# Side-chain swaps in a nanobody against FliS

FliS is a bacterial secretion chaperone that binds flagellin before its export. The site considered here was mostly helical and combined nonpolar side chains with several acidic ones.

Target sequence: MAHASIKKYGQVRASSISEMTPYEQINLIFSNIIGRLAATKGFIERKEIEKKGENISACILLFGALQDALNFDIEQGSEISDNLLALYDYCQRTLTKANLNNDTAAIMEVSSIVKEIKEGWDNIPASERSPAV

Starting nanobody: QLQLVESGGGLVQAGGSMRLSCAASGFVDIRAMSWHRQAPGKQRELVAKINFVIINLDDSVKGRFTISRDNTKNTVYLQMNSLKVEDTAVYYCAALYRLNGKYSIYWGQGTQVTVSS

Co-folded model of the target and the binder:
């Protein structure tokens, strides 16, 4: 599995990320995915195949990290909705197909889904935000 | 078979520092690692967890403890600064792993941390 870009990302920012709340960290992940998908649309249009692949792979790994965090909580007894896990899985499968087919419409569909999740995330009252996510 | 080896525990004076290490070995897909602690007579509680991008620290240790991970993702560290007597506990490393599409948690044997006043 190619983890180089995510490893470098996590390694460079580990100390500053540890000062952020988990809520803030997840919000940053959503923003990163949205930014990478916008860049990916451009890379497809300019036929920059290597940069497209790198950014799609990074997004798939970021969705994987979101799924792992939810599953960690589930394995420790937390009740978490299956809808979010299913949505992350759908996003990964859709990006995999879009990478193969250079499908910018599918890229933007995933971006729209993440924006909706992020909007719901941004509207959570501070009193209800959990450090455990 | 997955194995977790905790190290670095022991006795330390209040206000002091200590670093715990947890090395994972075995052929498994490790997705996240965490530190938990259990004080006598209390339930085990999460102290910190980390994956590729997400770090979570319990509010009681925020600003004092730092969790970090080796570039290879096989070793996780817990740096504990400004230690208090109430930090005294057995500290357990845990790993979230995935095998055949299923998630499971493997627990280490634990290491004692004792903070004296």

Nothing here was measured: the structures were predicted, and every judgment about binding was inferred from them. Residues are numbered sequentially along each chain, without an antibody numbering scheme.

In the starting model, the nanobody's second binding loop, CDR2, lay against target Q25, I29, L62 and A65. Side chains from CDR1, CDR2 and CDR3 met the target stretch from D68 to Q76, where F72 sat among acidic and polar residues. Each mutant was made from, and compared with, the working design, meaning the best design up to that point.

## Y103S

Swapping Y103 in the binder's CDR3 for serine was predicted to impair binding severely. The tyrosine had hydrogen-bonded to target D68 and rested against D68 and N71. Serine keeps a hydroxyl but lacks the ring's reach and surface. That may explain the loss, although the mutant could not be placed reliably. Y103 stayed.

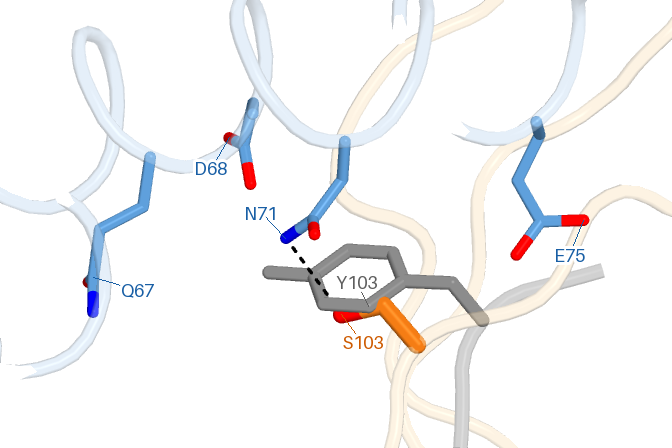
Y103S near target D68 and N71, with the old side chain in gray, the new one in orange and target residues in blue. These views use one predicted model apiece and draw its polar contacts as dashes; the text counts only contacts that most of the models share.

## V53I

The CDR2 swap V53I left the ranking about where it was. Valine had touched target Y9, I29, L62 and A65, and isoleucine kept all but Y9. Binder L96 also lost its contact with target D68. The nonpolar patch apparently accepted an extra carbon without rewarding it, and valine was retained.

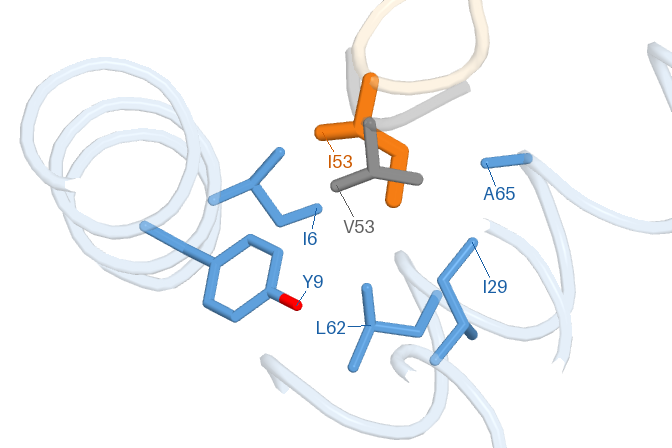
V53I with target Y9, I29, L62 and A65.

## I54Y

With I54Y, also in CDR2, the mutant came out behind in the prediction. Isoleucine had leaned on target I29, whereas the tyrosine mutant's position was uncertain. A large ring with a polar tip may have fitted poorly where a compact aliphatic group had sat. The swap was dropped.

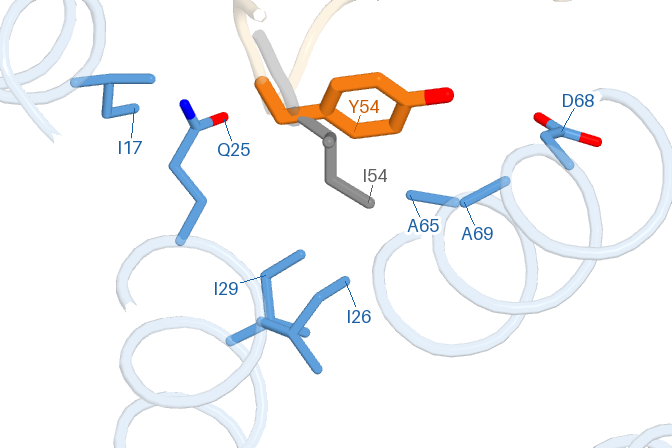
I54Y among target residues including Q25, I26 and I29.

## L96R

The CDR3 mutant L96R ranked far worse and was set aside. Leucine had lain against target D68, F72 and E75, and no dependable arrangement emerged with arginine. The nearby acids might seem to invite a positive charge, but the result suggested that compact nonpolar packing beside F72 mattered more.

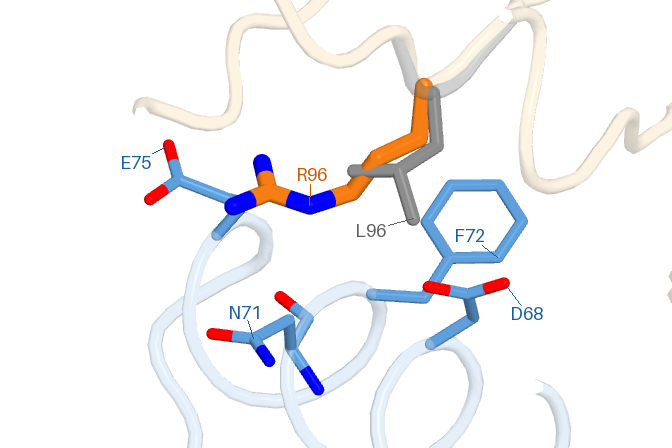
L96R laid onto the earlier design's pose, with target D68, N71, F72 and E75.

## R31H

Histidine in place of R31, in the binder's CDR1, was predicted to be highly damaging. Arginine had packed against target D68 and formed a salt bridge with it. Histidine is shorter and mostly uncharged at neutral pH, so it probably could not replace that interaction, though its model was too uncertain to tell. R31 remained.

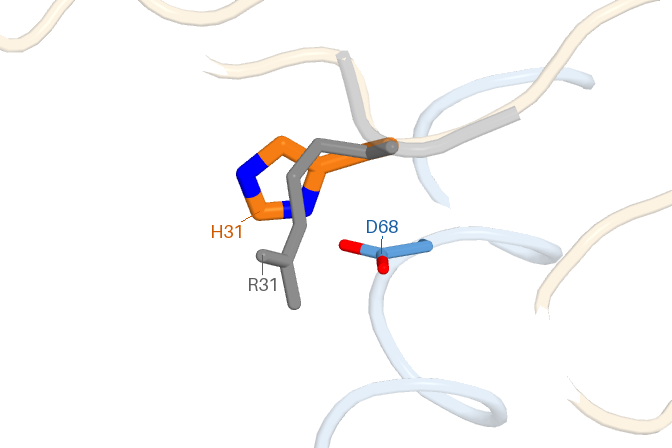
R31H superimposed on the earlier design's pose beside target D68.

## N56F

N56F in CDR2 was predicted to be tolerated, with no clear gain or loss. Both side chains touched target P22, but phenylalanine gave up asparagine's hydrogen bond to the backbone of target P131. Binder F52 and V53 also parted from target I6 and Y9, respectively. These contacts were perhaps dispensable, or else the ring compensated for them. The working design kept N56.

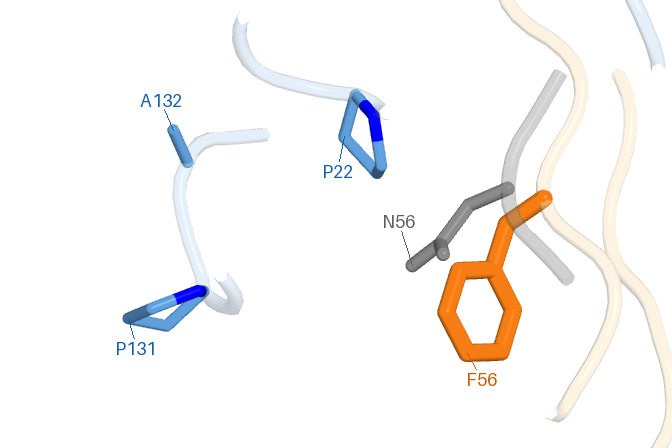
N56F with target P22, P131 and A132.

## Y103N

Asparagine at binder position 103 ranked worse than tyrosine and was not adopted. The prediction gave no trustworthy contacts to compare with tyrosine's hold on target D68 and N71. An amide can donate a hydrogen bond, so that ability alone seemed insufficient without the ring's length and surface.

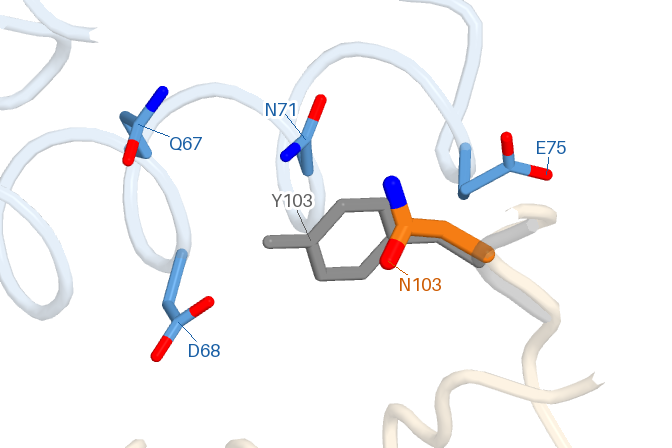
Y103N with target Q67, D68, N71 and E75.

## Y103T

The Y103T mutant fell far behind in the prediction, so tyrosine again stayed. How the mutant would sit on the target was unresolved. Like serine and asparagine, threonine is small and polar, and it probably could not both reach target D68 and cover N71.

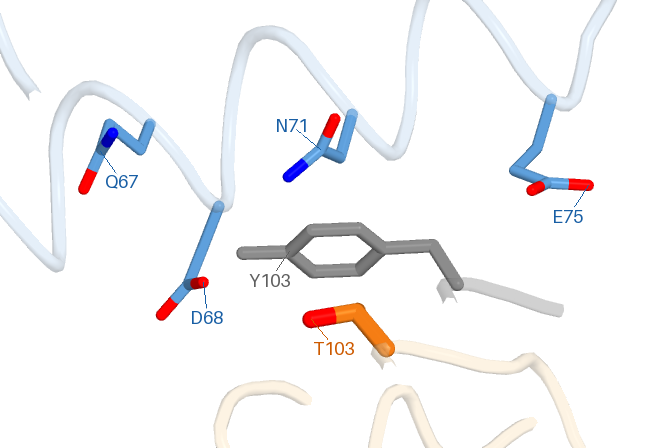
Y103T beside target D68 and N71 and their neighbors.

## R31Y

Replacing binder R31 with tyrosine was predicted to diminish binding sharply. No reliable complex was obtained. Tyrosine offers bulk and a hydrogen-bond donor, but it cannot form arginine's salt bridge to target D68, a plausible reason for the drop. The swap was discarded.

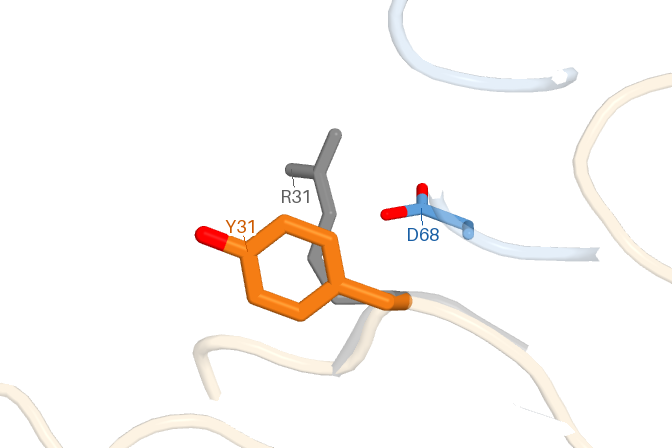
R31Y overlaid on the earlier design's pose, with target D68.

## I105L

The CDR3 swap I105L was predicted to improve binding, and this mutant became the working design. Leucine touched target F72, E75 and Q76, just as isoleucine had. Elsewhere in the binder, framework residue L46 gained contact with F72 while A32 lost it, and F52 and V53 lost target I6 and Y9. Moving the side chain's branch point may have let the binder settle better around F72, but the contacts alone did not establish a cause.

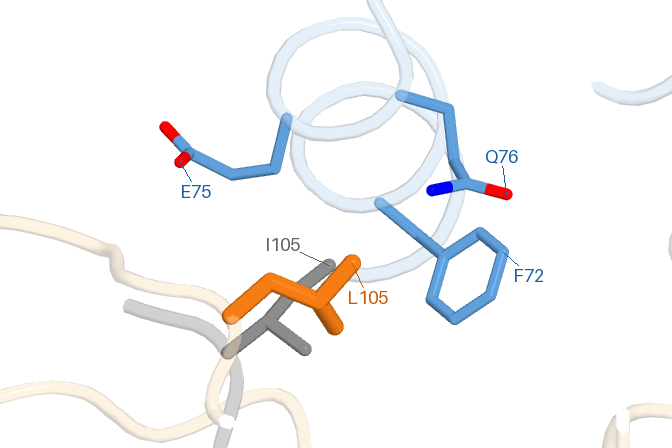
I105L with target F72, E75 and Q76.

## R31K

Lysine at binder position 31 ranked far worse than the new working design and was rejected. It preserved the positive charge that had paired with target D68, yet produced no convincing placement. Charge alone therefore seemed inadequate. Arginine's longer reach and flat guanidinium group, which can donate paired hydrogen bonds to a carboxylate, may have been needed too.

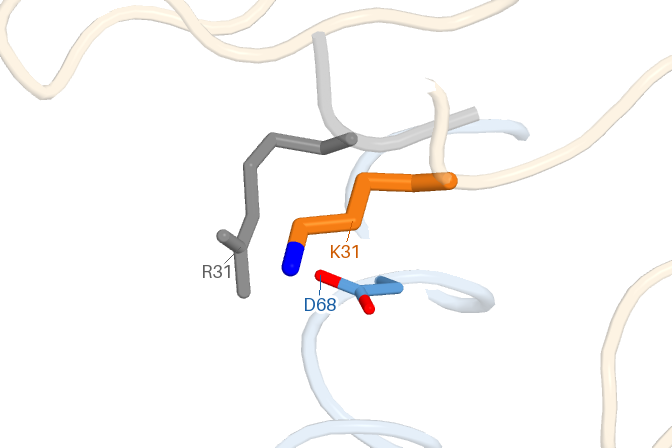
R31K beside target D68.

## I54L

In CDR2, I54L came out ahead in the prediction and joined I105L in the working design. Leucine kept the contact with target I29 and added Q25. Binder F52 regained target I6, while binder N56 moved off target P22. Taken with the tyrosine result, this suggested a space suited to a medium aliphatic side chain, with leucine's shape fitting better than isoleucine's.

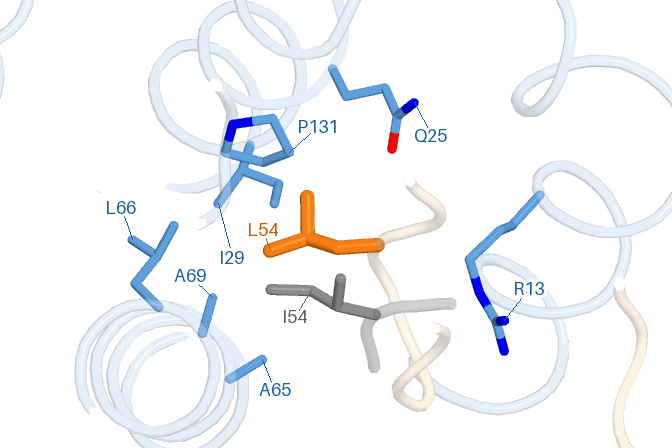
I54L among target residues including Q25, I29, A65 and A69.

## R31G

R31G in CDR1 was predicted to be very damaging, and arginine was kept. Glycine removed the side chain that had paired with target D68, and the binder's position became uncertain. Added loop flexibility may have contributed, but loss of the guanidinium group was the feature shared with the histidine, tyrosine and lysine mutants.

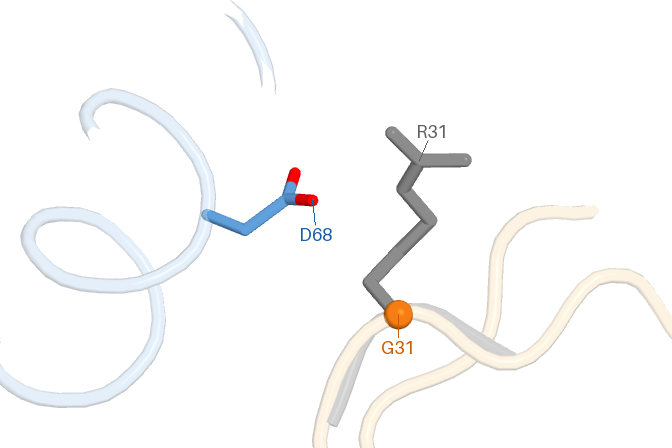
R31G placed on the earlier design's pose next to target D68.

## L105R

Changing binder L105 to arginine put the mutant far behind in the prediction. Leucine's packing against target F72, E75 and Q76 gave way to a hydrogen bond with the F72 backbone. Binder N51 also lost its hydrogen bond to the backbone of target A65, and binder L96 lost target E75. The new polar contact apparently could not repay these losses, so L105 stayed.

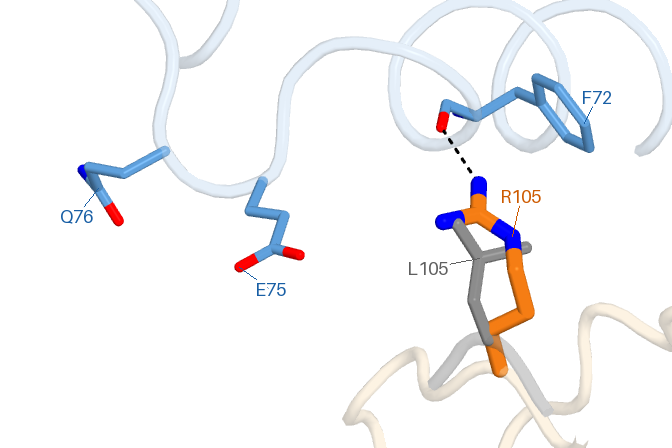
L105R with target F72, E75 and Q76.

## K49V

The CDR2 swap K49V was predicted to impair binding greatly and was not carried forward. Lysine had lain along target F72 and made a salt bridge with target D73. With valine, the binder adopted a different pose in which this residue only grazed target L61. Lysine's long carbon chain and charged tip probably suited the adjacent ring and acid in a way that short, neutral valine could not.

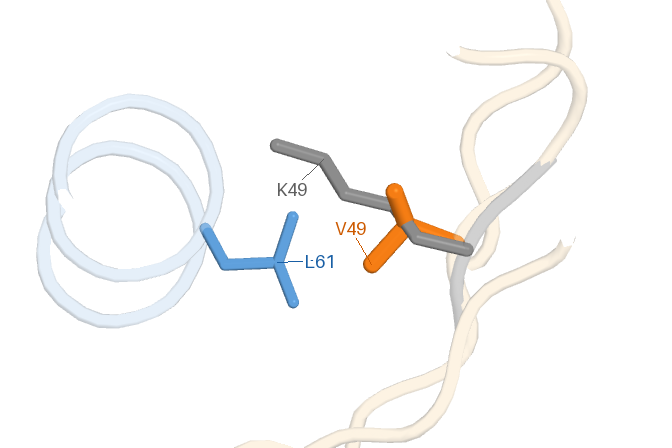
K49V near target L61, with the old binder laid onto the new pose.

## F52A

F52A, in CDR2, was predicted to boost binding and entered the working design. Phenylalanine had touched target I6, whereas alanine only brushed target L61. These contacts did not explain the gain. The I6 contact had come and gone in earlier mutants, so the ring may have contributed little while being awkward to accommodate.

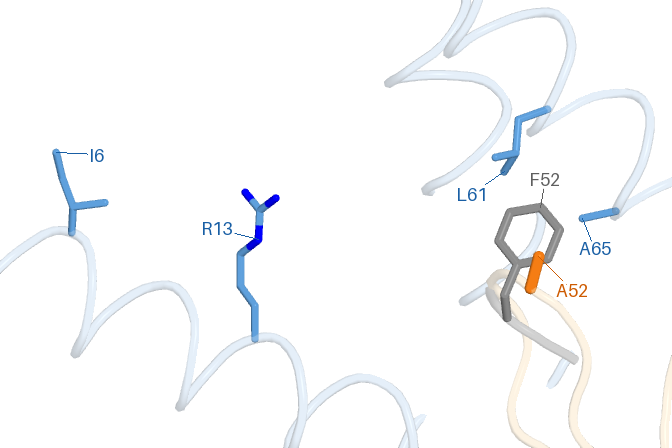
F52A with target I6, R13, L61 and A65.

## L54N

Asparagine in place of binder L54 ranked far worse, and leucine was retained. In the working design, leucine had nestled against target Q25, I26 and I29. The mutant docked differently, leaving asparagine in marginal contact with target D68, N71 and Q67. Because the two side chains are similar in size, a polar amide on a largely nonpolar surface was the likely problem.

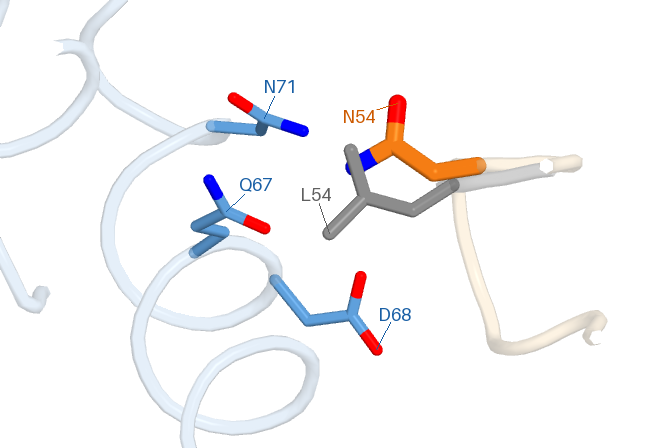
L54N near target Q67, D68 and N71, with the old binder superimposed on the new pose.

## F52A/I54L/I105L

The best design overall carried F52A/I54L/I105L. It ranked far better than the starting nanobody, and its interface was predicted with confidence.

Final sequence: QLQLVESGGGLVQAGGSMRLSCAASGFVDIRAMSWHRQAPGKQRELVAKINAVLINLDDSVKGRFTISRDNTKNTVYLQMNSLKVEDTAVYYCAALYRLNGKYSLYWGQGTQVTVSS

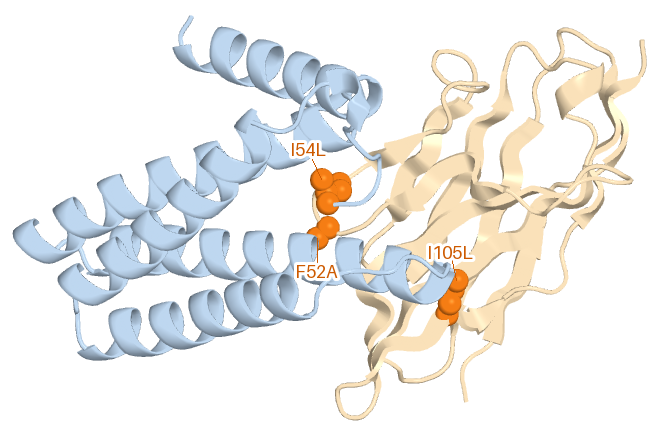
The whole final complex, with the target in pale blue, the binder in pale orange and the F52A/I54L/I105L side chains as orange spheres.

## What FliS wants from a binder

At target D68, the predictions favored arginine at binder position 31 for a salt bridge, and tyrosine at 103 for a hydrogen bond together with packing that extended to target N71. Every replacement tried at either position ranked lower, even lysine for arginine.

Around target F72, they favored leucine at binder positions 96 and 105, along with lysine at 49, which also paired with target D73. Binder S34 and L46 completed this cluster but were not varied.

On the surface around target I29, they favored aliphatic side chains in CDR2: leucine at 54 and either valine or isoleucine at 53. Alanine was preferred to phenylalanine at binder position 52, while 56 accepted asparagine or phenylalanine.

The predictions argued against small polar residues at binder position 103, tyrosine or asparagine at 54, and valine at 49. They also argued against arginine at 96 or 105, where nearby target acids did not make a positive charge a good substitute for nonpolar packing.